Scientist: Which surface does this nanobody cover on its target, a DUF1795 domain-containing protein from Burkholderiaceae?

The target sequence is: MYRIQEGTLSIPEEWIDKTMNVFVSASTGTEGVSFVVTRESLPWGMRFDEYTANEVQKLAKQMPDYQLIGGEPAEVNGRAAYTHEYRWKNNGMPLHQLLTMVEYGKRVLMLTFTVPGSLSDTQRVQVRQIVESLELNAPN

The starting nanobody is: QLQLVESGGGLVQAGGSLRLSCTASGSADQMGWFRQGPGKEREFVAVIMYDGVTTYYVDSVKGRFTISRDNAKNTLYLQMNSLKSEDTAVYYCAALRSGIGDFEYWGKGTRVTVSS

This is the structural model for those sequences.
Amino acid sequence: MYRIQEGTLSIPEEWIDKTMNVFVSASTGTEGVSFVVTRESLPWGMRFDEYTANEVQKLAKQMPDYQLIGGEPAEVNGRAAYTHEYRWKNNGMPLHQLLTMVEYGKRVLMLTFTVPGSLSDTQRVQVRQIVESLELNAPN
Amino acid sequence: QLQLVESGGGLVQAGGSLRLSCTASGSADQMGWFRQGPGKEREFVAVIMYDGVTTYYVDSVKGRFTISRDNAKNTLYLQMNSLKSEDTAVYYCAALRSGIGDFEYWGKGTRVTVSS
């Protein structure tokens, strides 16, 4: 039995849950602004700091026109986290992303804030507030 | 119940190569190899995620061993090159079905002996 917000359904046990939570801004003048929550499994035996370093390298190698803005360790809801800020172009469209990776037991929560063009200082404060509002249940 | 069956073990000279296989009765998020040498505790060797590209290895095998998987066949592989006597062990296939916790399913193992 698999639970969604509206109820339950039967999903085969061997199927992999790739749930995403996607939020798009409805505010005036914010077309293309989004906040996305995804979940990755931490490979067995890999430390969180190793995982985040590998993810940063992967992004830097794979994203067209990638430009590093910054990256640093953080803490979210008492858990280890890492922030990574960068720009890149998706089919010529400039995107500015702030990625917060949060350790959650054997999972990593990936919190991605995306803005077309460039992230403003106001938007940096907004995404920080959203991420800091996270309250996590104990990992099962 | 996920069943795992290893094959491909045997006797090989130091510096040689060997490829292990593990056929699973179904899919799993993480699949990995562990080994237990004579008089030693079971140790982690390598893991591969369902995407088939995200991997992690114990330091002692990096550059020599390559883990891979074929999701269509539910089969896990370990290509072992430049084998050393310290690689002598029983190798176990392991699977973690949902991506949370420790490995839940284990094969019976396949023996690898590296002679000098």
């Amino acid at each position: 039995m698999y639970r969604i917000q509206e109820g339950t359904l039967s999903i085969p046990e061997e199927w992999i849950d790739k749930t995403m939570n996607v939020f798009v801004s409805a505010s005036t003048g914010t077309e293309g602004v989004s906040f996305v929550v995804t979940r990755e499994s931490l490979p067995w035996g890999m430390r969180f700091d190793e995982y985040t370093a590998n993810e940063v390298q992967k992004l830097a190698k794979q994203m067209p026109d990638y430009q590093l803005i910054g990256g640093e360790p953080a803490e979210v809801n008492g858990r280890a986290a890492y922030t990574h800020e960068y720009r890149w172009k998706n089919n010529g469209m400039p995107l500015h992303q702030l990625l917060t990776m949060v350790e959650y037991g054997k999972r990593v929560l990936m919190l991605t804030f995306t803005v077309p063009g460039s992230l403003s200082d106001t938007q940096r404060v907004q995404v920080r507030q959203i991420v800091e509002s996270l309250e996590l249940n104990a990992p099962n | 119940q996920l069943q795992l069956v290893e094959s491909g073990g045997g006797l090989v000279q130091a510096g040689g190569s060997l490829r292990l296989s593990c056929t699973a009765s179904g899919s799993a998020d993480q699949m990995g190899w562990f080994r237990q040498g004579p008089g030693k505790e079971r140790e982690f060797v390598a893991v591969i995620m369902y995407d088939g590209v995200t991997t992690y290895y114990v330091d002692s095998v990096k550059g020599r061993f390559t883990i891979s998987r074929d999701n269509a066949k539910n089969t896990l592989y370990l290509q072992m090159n430049s084998l050393k006597s310290e690689d002598t062990a029983v190798y176990y296939c392991a699977a973690l079905r949902s991506g949370i916790g420790d490995f839940e399913y284990w094969g019976k193992g396949t023996r690898v002996t590296v002679s000098s």

Colleague: A patch made mostly of loops, with some strand and helix. Every structure and outcome here is computed, and none is measured. Numbering runs sequentially along each chain, without an antibody scheme.

Scientist: Each round is compared with the working design, the best so far. Tell me plainly whether Tyr56→Lys helps or harms binding.

Colleague: It harms predicted binding. Tyr56, beside CDR2, lies against the target's Gly45, Met46 and Glu50 and hydrogen-bonds to Glu50. Lysine could in principle pair with that glutamate, but the variant cannot be placed reliably. The ring's broad surface may matter.

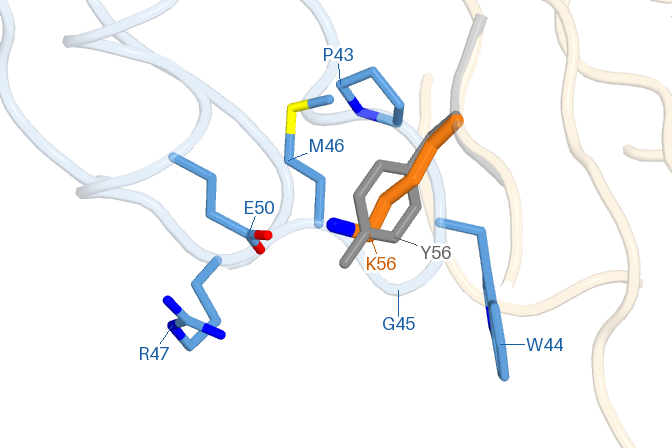
Tyr56→Lys on the earlier pose, with the old side chain gray, the new one orange, and target residues including Gly45, Met46 and Glu50 blue. These views use one predicted model apiece and draw its polar contacts as dashes; the text goes by what most predictions agree on, which may be fewer bonds.

Scientist: Should Phe103→Tyr be considered a gain-of-binding variant?

Colleague: No, it is predicted to lose binding. Phe103, in CDR3, rests against the target's Trp44. The added hydroxyl may be hard to accommodate, though no dependable pose emerges to show how.

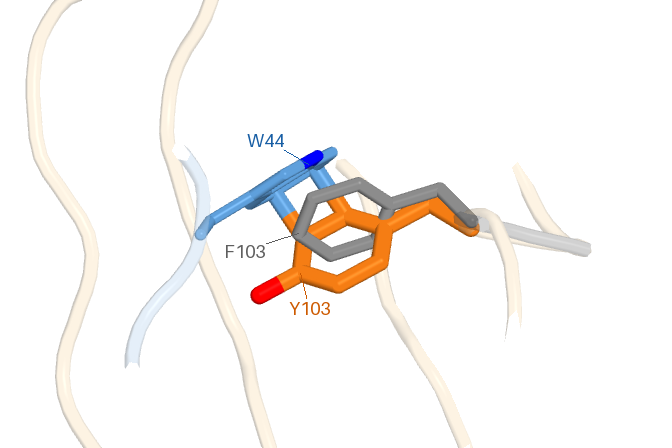
Phe103→Tyr beside target Trp44.

Scientist: Will the target be bound less tightly after Asp29→Asn?

Colleague: Yes, less tightly, by prediction. Asp29, in CDR1, hydrogen-bonds to the target's Ser41. An amide could do that too, but this variant's placement is uncertain, so the contacts leave the loss unexplained.

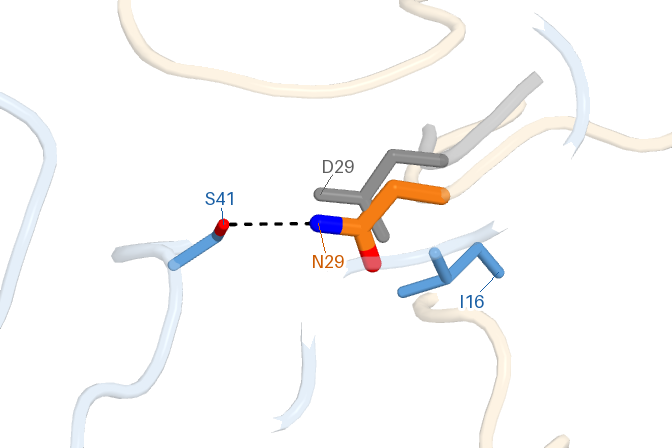
Asp29→Asn with target Ile16 and Ser41.

Scientist: Does binding get worse or better with Asp29→Pro?

Colleague: Most likely neither, as modelled. Proline gives up the bond to target Ser41 and only grazes Ile16. That suggests neither the bond nor the negative charge is indispensable.

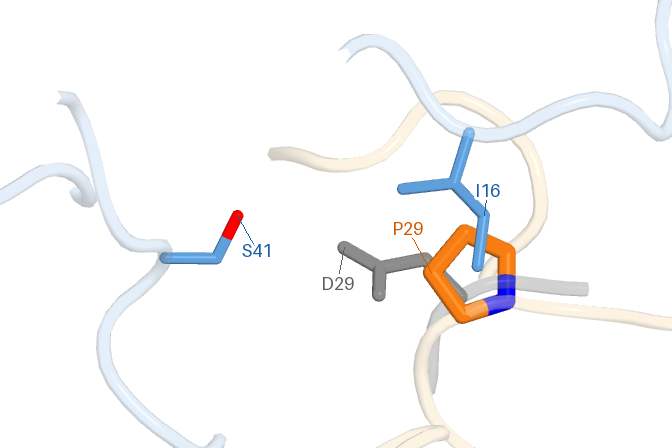
Asp29→Pro with target Ile16 and Ser41.

Scientist: Would ordering Thr55→Ala give me a better binder than I have now?

Colleague: No, an equivalent one is expected. Both side chains merely brush the target's Met46 from the end of CDR2, so there seems little to lose. The starting sequence remains the working design.

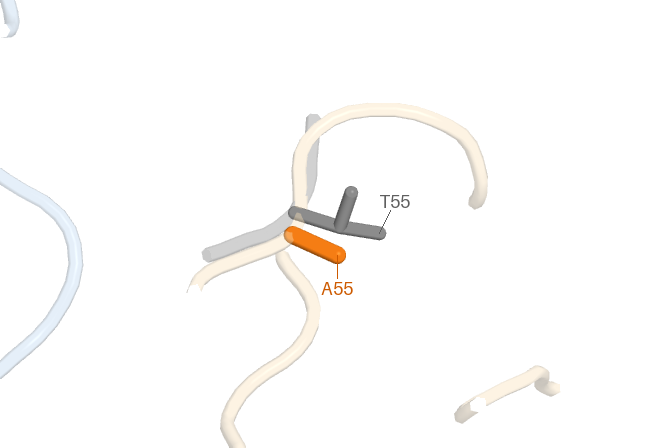
Thr55→Ala, with no target residue near enough to draw.

Scientist: Does Phe103→Lys help or harm?

Colleague: It helps predicted binding greatly and enters the working design. Lysine leaves the target's Trp44 and only skims Glu13, but the pose shifts. Binder Ala94 and Leu96 now meet Trp44, and binder Phe44 reaches target Gly45. Meanwhile, binder Met49 and Tyr50 lose their packing against target Ser41 and Ile16, respectively. The gain probably comes from this reseating, which an aromatic ring at 103 may obstruct.

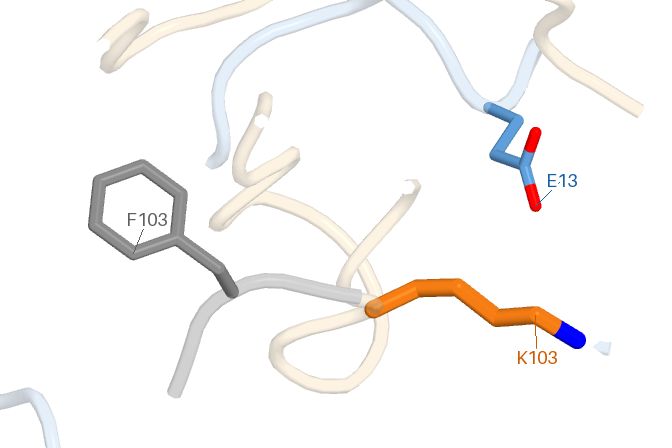
Phe103→Lys near target Glu13, with the old binder laid onto the new pose.

Scientist: Does Gly101→Thr count as a gain of binding?

Colleague: No, the computed effect is neutral, so glycine stays. This CDR3 position grazes the target's Asn140, and threonine also grazes Glu13. The binder's Gly99 backbone gains a hydrogen bond to target Arg107, and binder Trp106 meets target Trp44, without a net benefit.

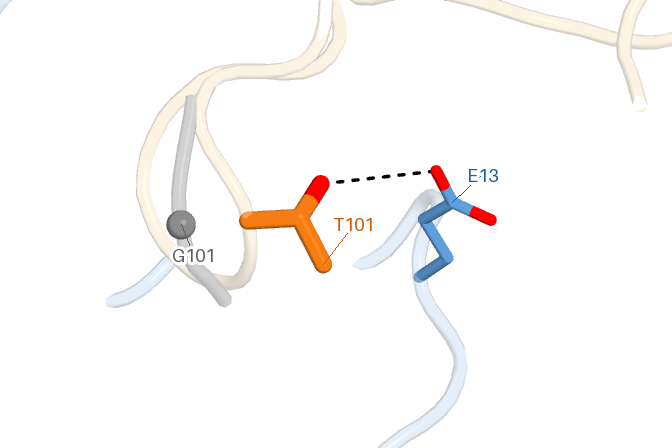
Gly101→Thr near target Glu13.

Scientist: Is the target held less tightly after Ser98→Leu?

Colleague: No, about equally tightly in the prediction. Ser98, in CDR3, hydrogen-bonds to the target's Ser41 and, through its backbone, Arg107. Leucine packs against both instead, while binder Asp102 loses its packing against target Lys106. The trade appears even, and serine stays.

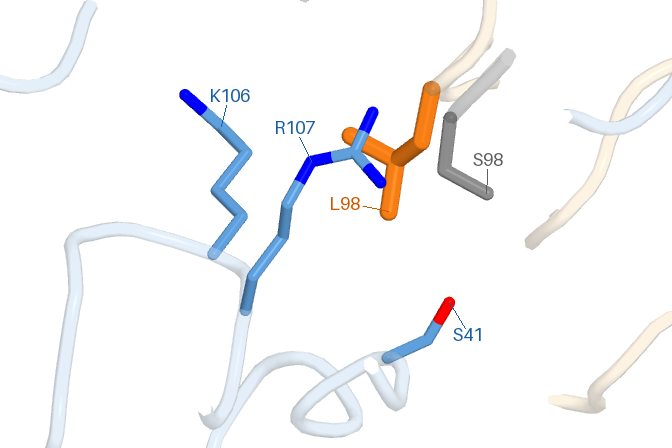
Ser98→Leu with target Ser41, Lys106 and Arg107.

Scientist: Can you tell me whether binding gets worse or better with Asp29→Glu?

Colleague: Better, the predictions suggest, and this substitution is carried forward. In the shifted pose, Asp29 hardly reaches the target's Ile16 and Ser41. Glutamate, one methylene longer, lies against Ile16 and hydrogen-bonds to Ser41, so reach plausibly explains the gain. Elsewhere, binder Trp106 meets target Trp44, and binder Ser98 gives up its own bond to Ser41.

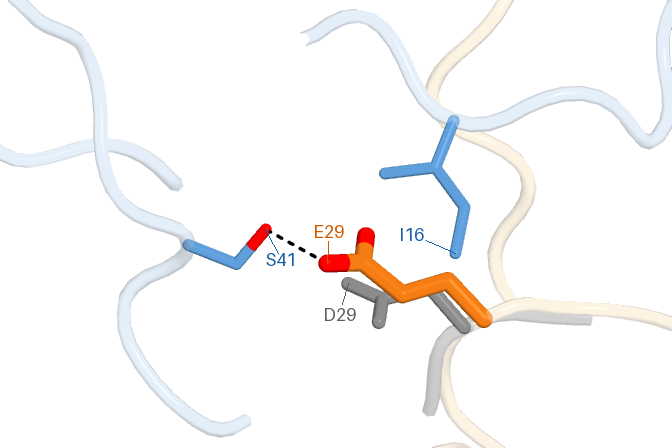
Asp29→Glu with target Ile16 and Ser41.

Scientist: Would Ile100→Pro give me a better binder?

Colleague: No, it is modelled as equivalent and is not kept. Ile100, in CDR3, just brushes the target's Tyr2. Proline settles against Tyr2 and Ile11, and binder Gly99 forms a backbone-to-backbone hydrogen bond with target Trp15. Why these additions bring no gain is unclear.

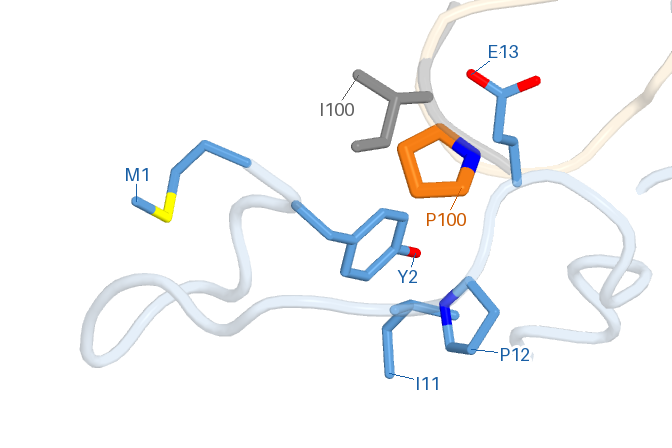
Ile100→Pro with target residues including Tyr2 and Ile11.

Scientist: Tell me whether Tyr50→Trp helps or harms.

Colleague: Neither, really, in the prediction. Either ring at this CDR2 position makes only glancing contact with the target's Ile16, so the extra bulk apparently goes unused. Tyrosine stays.

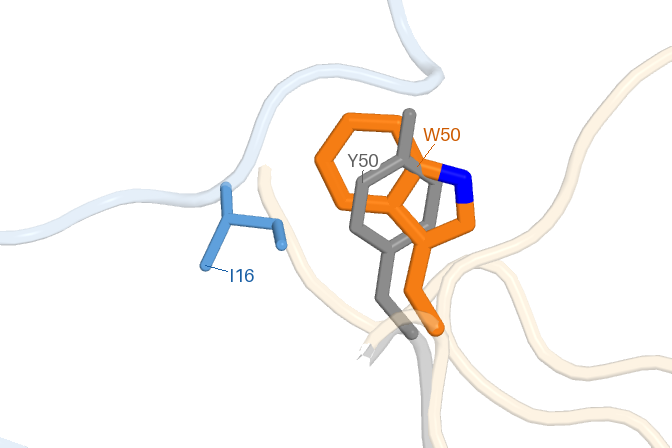
Tyr50→Trp near target Ile16.

Scientist: Should I consider Asp102→Tyr a gain-of-binding substitution?

Colleague: No, it is expected to lose binding. Asp102, in CDR3, forms a salt bridge with the target's Arg107. Tyrosine leans on neighbouring Lys106 instead, and binder Lys103 gains contact with target Glu13. Packing seems a poor replacement for charge pairing at this basic patch.

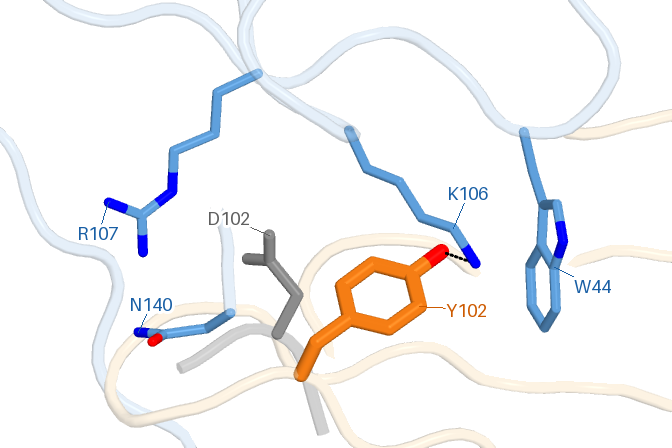
Asp102→Tyr with target Trp44, Lys106, Arg107 and Asn140.

Scientist: Will the target be bound less tightly after Gln30→Phe?

Colleague: Yes, far less tightly, as computed. Gln30, in CDR1, hydrogen-bonds to the backbone of target Leu42 and Trp44 while resting on Pro43. Phenylalanine contacts that whole stretch, from Ser41 to Trp44, but its ring cannot make those bonds.

The pose shifts too. Binder Glu29 abandons target Ile16 and Ser41 for a salt bridge with Lys18, which also bonds to the binder's Ser98 backbone. Binder Arg97 meets Ile16, and binder Tyr56 leaves target Gly45. I infer that the glutamine amide helps hold the interface in register.

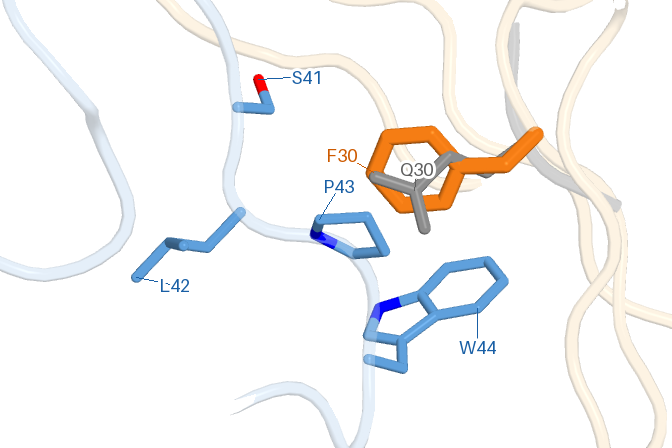
Gln30→Phe with target Ser41 through Trp44, the old binder laid onto the new pose.

Scientist: Is binding worse or better with Arg97→Ala?

Colleague: Worse, according to the prediction. Arg97, in CDR3, lies along the target's Glu13 and Glu14 and forms a salt bridge with Glu13. Alanine scarcely reaches Glu13, and binder Tyr105 also loses its hydrogen bond there. This acidic loop appears to favor a long, positive partner.

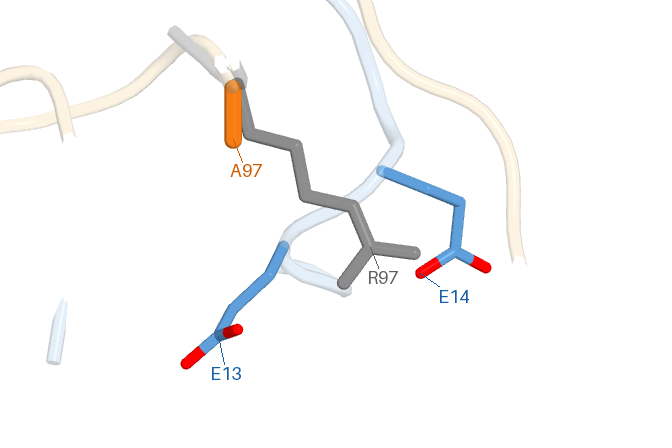
Arg97→Ala with target Glu13 and Glu14.

Scientist: Would ordering Gly99→Pro give me a better binder?

Colleague: No, a far worse one is predicted. Gly99 only skims the target's Tyr2, yet replacing it shifts the pose. The backbones of binder Pro99 and Ile100 bond to target Arg107, and binder Ser27 bonds to the backbone of target Glu14. However, binder Gln30 moves its packing from target Pro43 to Trp44, binder Arg97 leaves Glu14, and binder Tyr105 loses its bond to target Glu13. Glycine may permit a CDR3 shape that proline's ring forbids.

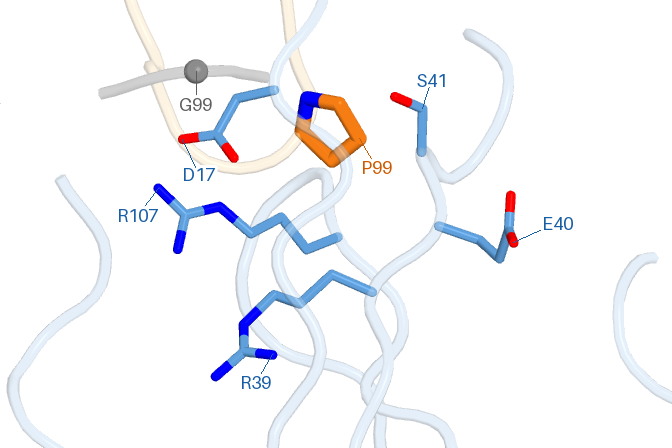
Gly99→Pro with target residues including Ser41 and Arg107, the old binder laid onto the new pose.

Scientist: Which design is best overall?

Colleague: The one carrying Asp29→Glu + Phe103→Lys. It is predicted to bind far better than the start, with moderate confidence in its modelled interface.

Its sequence is: QLQLVESGGGLVQAGGSLRLSCTASGSAEQMGWFRQGPGKEREFVAVIMYDGVTTYYVDSVKGRFTISRDNAKNTLYLQMNSLKSEDTAVYYCAALRSGIGDKEYWGKGTRVTVSS

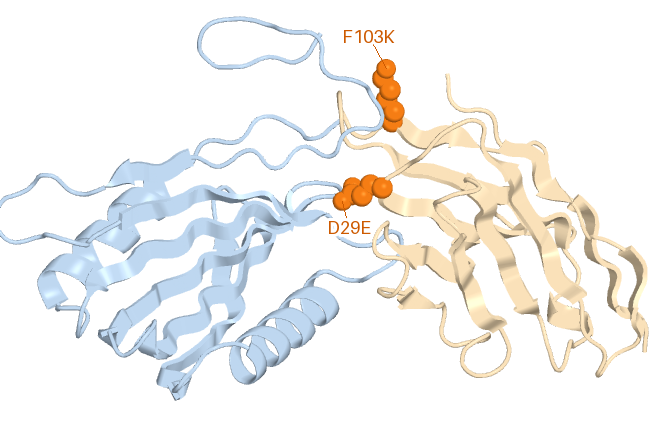
The whole final complex, with the target pale blue, the binder pale orange, and binder Glu29 and Lys103 as orange spheres.

Scientist: What does this target want from a binder?

Colleague: The predictions favor a largely aromatic and aliphatic cradle for target Trp44, built from binder Phe34, Phe44, Val47, Ala94, Leu96 and Trp106. Alongside it, binder Met49 covers target Pro43, and the ring of binder Tyr56 covers target Gly45, Met46 and Glu50.

They also favor well-placed polar groups: glutamine at binder position 30 for the target's backbone, and glutamate at 29 to reach its Ile16 and Ser41. Charges should be complementary, with binder Arg97, supported by Tyr105, facing target Glu13, and binder Asp102 and Glu104 facing target Arg107 and Lys106, respectively.

At binder position 103, they prefer lysine to either ring tried. They disfavor phenylalanine at 30 and proline at 99 most strongly, and also lysine at 56, asparagine at 29, and removing the charges at 97 or 102. Extra contacts alone are a poor guide, so preserve the polar anchors and the glycine at 99.